Q: The target is a DUF2384 domain-containing protein from Rhodococcus: MTESANSYSDIVSFKEELHQMFSWVSDTEAANLLYPNHSDAELRLESLRGEGALIRLPRGLNWEYPRFQFDLAAGAVIPIAAHANVDLKAETDPWGALAWWETPIRIAGAQTPLELLARGQLTTRLVDNLTAMRRQAM

The starting nanobody, numbered sequentially along its chain, is: QVQLVEYGGGSVQAGGYLRLSCVASGSTSGIGFMGWYRQAPGKERELVASIIFEAFTRYADSVKGRFTISRDNAKNTVYLQMNSLKPEDTAVYYCAAADLSDDDYQYWGQGTQVTVSS

Folding the sequences together gives this model.
Amino acid sequence: MTESANSYSDIVSFKEELHQMFSWVSDTEAANLLYPNHSDAELRLESLRGEGALIRLPRGLNWEYPRFQFDLAAGAVIPIAAHANVDLKAETDPWGALAWWETPIRIAGAQTPLELLARGQLTTRLVDNLTAMRRQAM
Amino acid sequence: QVQLVEYGGGSVQAGGYLRLSCVASGSTSGIGFMGWYRQAPGKERELVASIIFEAFTRYADSVKGRFTISRDNAKNTVYLQMNSLKPEDTAVYYCAAADLSDDDYQYWGQGTQVTVSS
Repeated sequence: MTESANSYSDIVSFKEELHQMFSWVSDTEAANLLYPNHSDAELRLESLRGEGALIRLPRGLNWEYPRFQFDLAAGAVIPIAAHANVDLKAETDPWGALAWWETPIRIAGAQTPLELLARGQLTTRLVDNLTAMRRQAM
Repeated sequence: QVQLVEYGGGSVQAGGYLRLSCVASGSTSGIGFMGWYRQAPGKERELVASIIFEAFTRYADSVKGRFTISRDNAKNTVYLQMNSLKPEDTAVYYCAAADLSDDDYQYWGQGTQVTVSS
């Protein structure tokens, strides 16, 4: 073991564990969910992603998207999730955004933003307060 | 470019306590990972504790329940509270930091000596 081998495995191990905390859909699945019956569904998904509203990670030559961001019944992006992802700069920092969604909130009884989202209790006010706290470095 | 400086090392008796701090300066806005490593003479550097943002913490088994890592993003500072110190904790303690886009720590401090006497 060299100096950097242990530190490399710490960061990589964290990313692997964080990835496992989410369920994922492929870019094709996400496109078909949001834009059913559109021949250009994947182009529409890419345009939407470019607005910063969605987290994604590389999956080989393609992409995968956290499932929680979508209202499967409505076939739409969940608005408060989109709002948070923009504030988190999910387009350029997808790992930071994922970590935020799983970070326990002390003032909410150690519930995570993802748990609050699932219970319908994640508000724009809470998102803005939490993301402002993250941005105060520098 | 980020610079890390450790403070708070010293000599204590077994059972004592110390609090280390690590102050980051420079282009710190992208730093997501911070941690403490230690290296005793003749041994490999090992993880002591790490913190991602202000909430995800990890500890080496040998320090769990005795050491606590915390982070103050407003001050760009990470802390290591070391309680119930043992002679086995004697080492040079290094602060480390990385951007979340990285798979390894990019920035390291110069180290601070902790010596625990029996």

All structures and outcomes here are computed predictions that still await experimental testing.

What does D103V+D104L do in the binder's CDR3?

A: It is predicted to be tolerated, with no gain, so the starting design stays. Binder D103 gives up a salt bridge to target K15, binder D104 loses hydrogen bonds to target S7 and Y8, and the pose shifts. Neither aspartate seems essential.

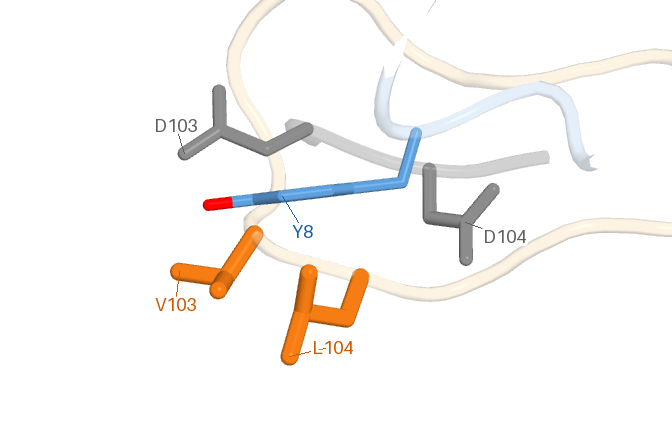
D103V+D104L near target Y8, with the old binder laid onto the new pose, old side chains gray, new ones orange and target residues blue. Here and below, any dashes link polar atoms that lie close in one sampled model; the description keeps to bonds found in a majority of the models.

Q: What about G26R+S50N+S101A?

A: This variant is also predicted to be tolerated and is not kept. Binder position 26 has no steady contact either way, while 50 and 101 still only graze target D10 and K15, respectively.

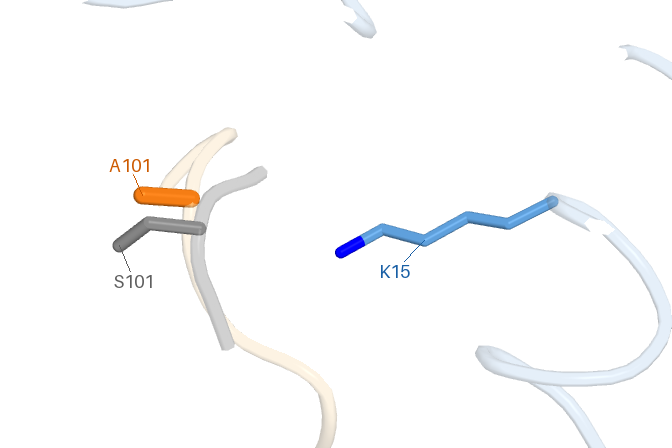
S101A beside target K15.

Q: And L100Y in CDR3?

A: The swap is predicted to be advantageous and gives the best design so far. The backbone still hydrogen-bonds to target K15, but where leucine rests against target W95, tyrosine also reaches D93 and G96. Its larger ring probably covers that patch more fully.

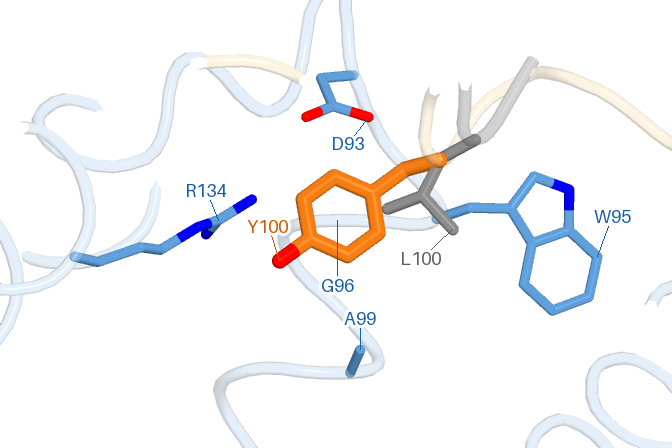
L100Y with target D93, W95, G96, A99 and R134.

Q: How does F33L+E54I fare?

A: The pair is predicted to be damaging. In CDR1, leucine keeps the contacts with target I11 and K15 but loses F14, while binder position 54 stays marginal. Several polar links to target D10 also go. The missing ring is a plausible cause, though neither swap is isolated.

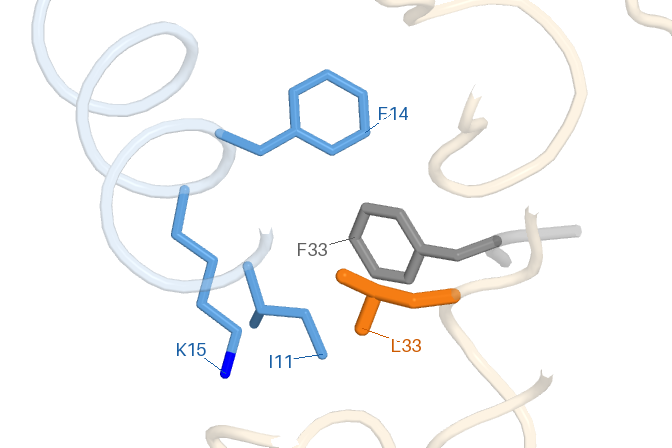
F33L with target I11, F14 and K15.

Q: What happens with G30D+F53Y+R58D?

A: The prediction is severely damaging, with no reliable pose. Beforehand, binder G30 has no steady contact, F53 lies against target A99 and T103, and binder R58 forms salt bridges with target D10 and E17. An aspartate facing those acids may be repelled.

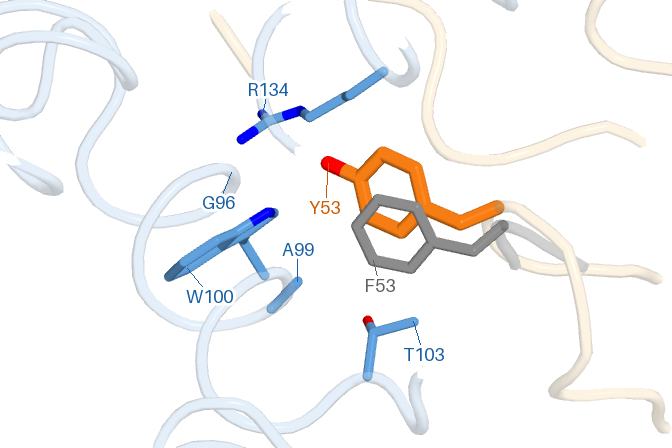
F53Y laid onto the earlier design's pose, near target A99, T103 and R134.

Q: And F33I+F56D+S101G?

A: These swaps are predicted to be highly damaging too, and the binder cannot be placed confidently. Its F33 and F56 both normally meet target F14, so removing both rings may undo a hydrophobic cluster. Glycine could also loosen CDR3.

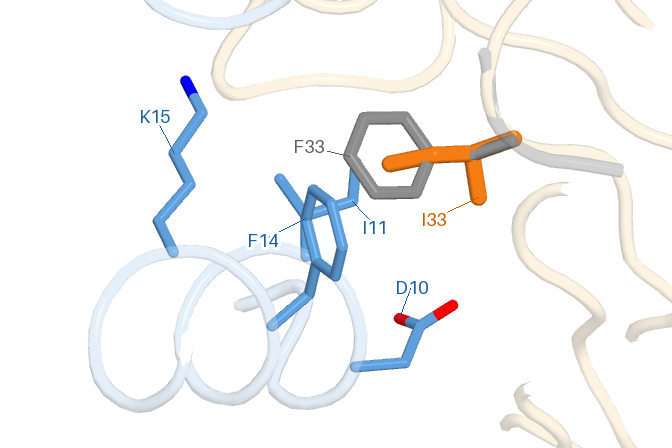
F33I with target D10, I11, F14 and K15.

Q: What does F33Y+F56M do?

A: It is predicted to be damaging. Tyrosine retains target I11, F14 and K15, and methionine retains target F14 while adding M21, so the contacts do not readily explain the decline.

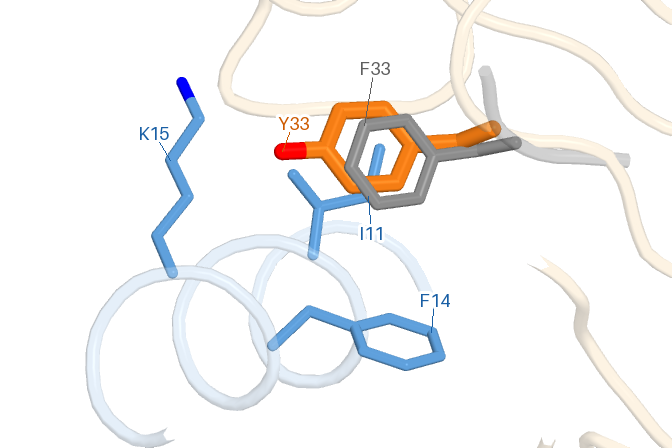
F33Y with target I11, F14 and K15.

Q: What about D104E?

A: Glutamate is predicted to be tolerated, leaving the best design so far unchanged. The longer acid still touches target Y8 but loses the hydrogen bonds to S7 and Y8, again suggesting that those bonds are dispensable.

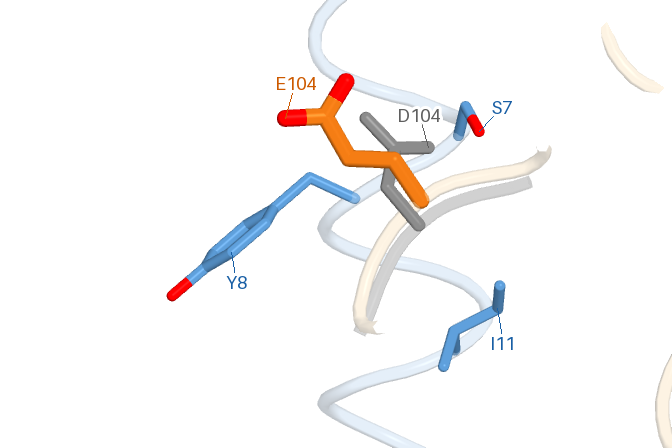
D104E with target S7, Y8 and I11.

Q: How about F53W+D102W+D103L?

A: Together they are predicted to be damaging. Binder position 53 moves from target A99 and T103 to R134, and binder 102 keeps its backbone bond to target K15. Leucine loses the salt bridge to that lysine and only brushes nearby residues. No single swap can be blamed.

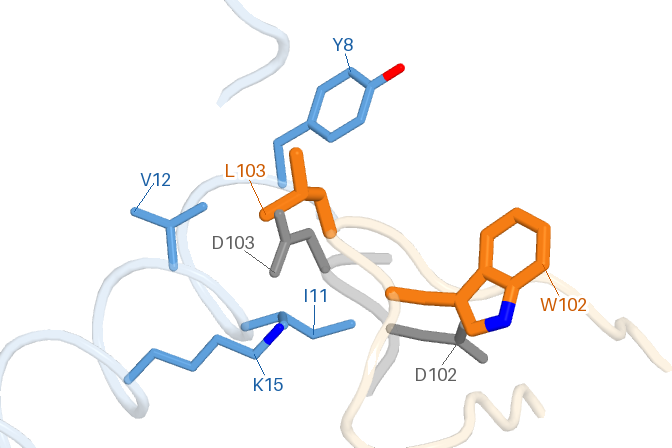
D102W+D103L with target Y8, I11, V12 and K15.

Q: And I52L+F53I+A55R in CDR2?

A: This variant is predicted to be strongly advantageous and becomes the best design so far. Where alanine hardly reached the target, arginine forms a salt bridge with target E102, hydrogen-bonds to its backbone and leans on P104. Leucine adds target L18 to the F14 contact, and isoleucine keeps target T103 but loses A99. The new charge pair may well help, but the swaps arrive together and the pose shifts.

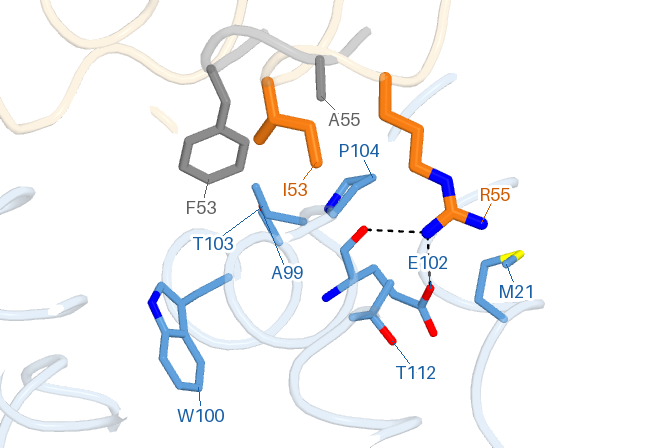
F53I+A55R with target A99, E102, T103 and P104.

Q: What does S101A+D103P do?

A: It is predicted to be very damaging, leaving no dependable pose. Binder D103 had a backbone hydrogen bond to target S9, besides contacts with V12 and K15. Proline lacks an amide hydrogen and constrains the loop, making it the likelier culprit, since S101A appeared in a tolerated variant.

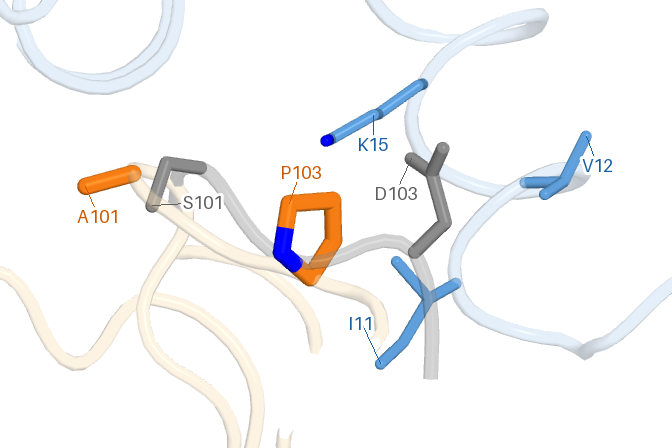
S101A+D103P laid onto the earlier design's pose, near target I11, V12 and K15.

Q: What about S50E+R55K+Y105F?

A: A severely damaging effect is predicted, again without a trustworthy pose. Binder S50 and Y105 both hydrogen-bond to target D10 beforehand. Glutamate would bring a like charge close, phenylalanine lacks the bonding hydroxyl, and lysine may not reproduce arginine's bonds to target E102. Any of these could contribute.

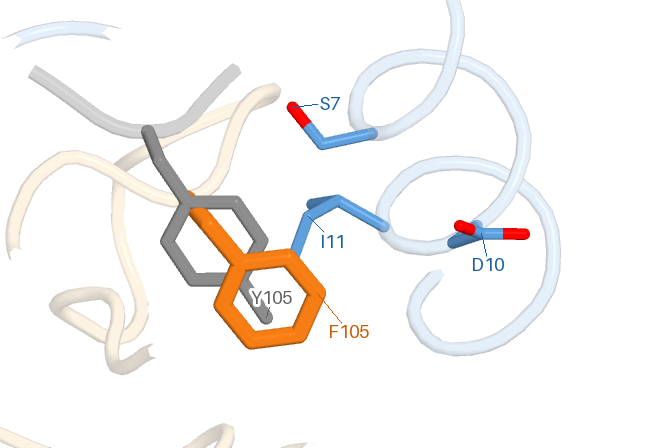
Y105F with target S7, D10 and I11.

Q: And I53G+Y100F+S101A?

A: This combination is predicted to be highly damaging. Glycine loses the contact with target T103, whereas phenylalanine preserves those with target W95, G96 and A99, and alanine gains a backbone bond to target K15. Lost packing or extra flexibility in CDR2 is plausible, though the missing tyrosine hydroxyl may matter too.

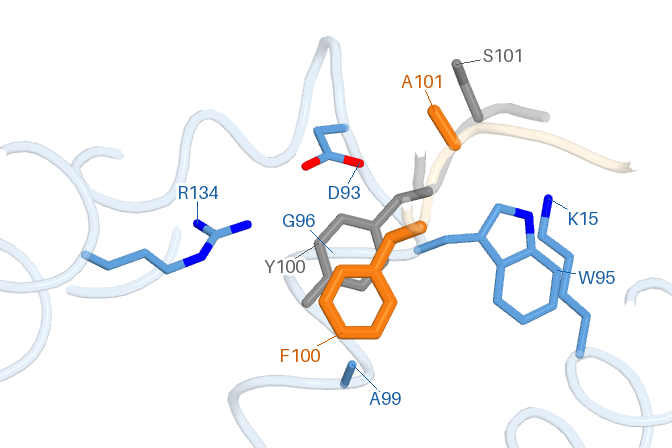
Y100F+S101A with target K15, W95, G96 and A99.

Q: How does D99R+D103W fare?

A: It is predicted to be advantageous, and both swaps join the best design so far. Tryptophan trades the salt bridge to target K15 for packing against K15 and W95, keeping the S9 and V12 contacts. Binder I31, M34 and N73 also gain contacts with target M138. The broad ring may bury more surface, though binder position 99, without steady contact before or after, could act indirectly.

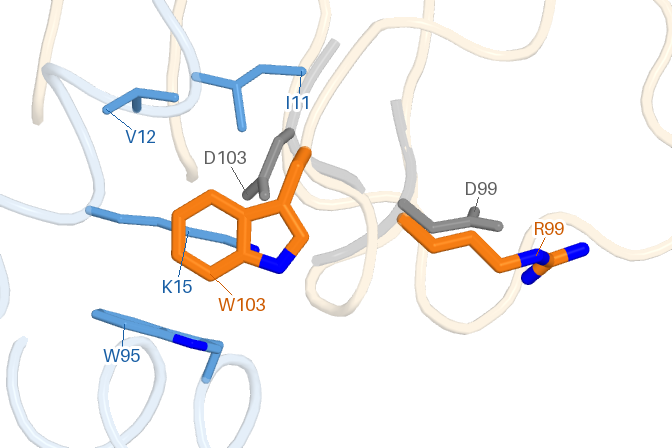
D99R+D103W with target I11, V12, K15 and W95.

Q: What happens with F33L+M34W+R58T?

A: The variant is predicted to be very damaging. As the pose shifts, leucine loses target F14 and K15, tryptophan loses target M138, and threonine loses the hydrogen bonds to target S13 and the salt bridge with E17. The harm may be shared.

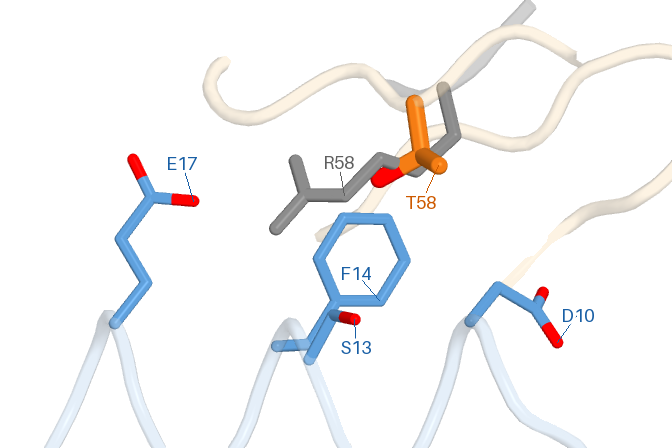
R58T with target D10, S13, F14 and E17.

Q: And I51F?

A: This single swap is predicted to be severely damaging. Either residue only skims target F14, so direct contact does not explain it. The bulkier ring may distort CDR2, consistent with binder R55 losing its hydrogen bond to the backbone of target E102.

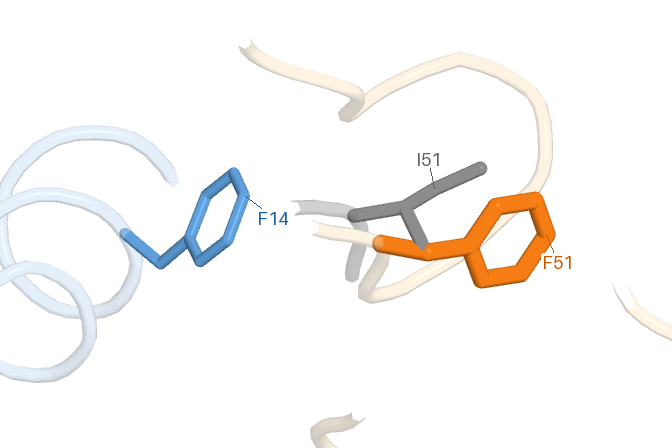
I51F beside target F14.

Q: Which design is best overall?

A: The one carrying I52L+F53I+A55R+D99R+L100Y+D103W is predicted to be far better than the start, with a confidently modelled interface: QVQLVEYGGGSVQAGGYLRLSCVASGSTSGIGFMGWYRQAPGKERELVASILIERFTRYADSVKGRFTISRDNAKNTVYLQMNSLKPEDTAVYYCAAARYSDWDYQYWGQGTQVTVSS

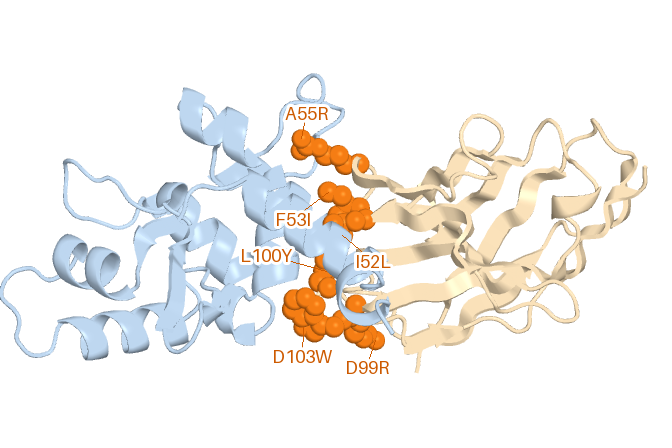
The final complex, with the target pale blue, the binder pale orange and the changed side chains as orange spheres.

Q: What does this target want from a binder?

A: The predictions favor hydrophobic cover around target F14, from phenylalanines at binder 33 and 56 and leucine at 52, plus large aromatics at binder 100 and 103 against target W95. They also favor partners for the target's acids: arginines at binder 55 and 58 for target E102 and E17, and hydrogen-bond donors at binder 37, 50 and 105 for target D10. Binder 104 appears more permissive.

They disfavor phenylalanine at binder 51. On the weaker evidence of combined swaps, they also disfavor acids at binder 50, 56 or 58, replacing F33, glycine at 53 and proline at 103.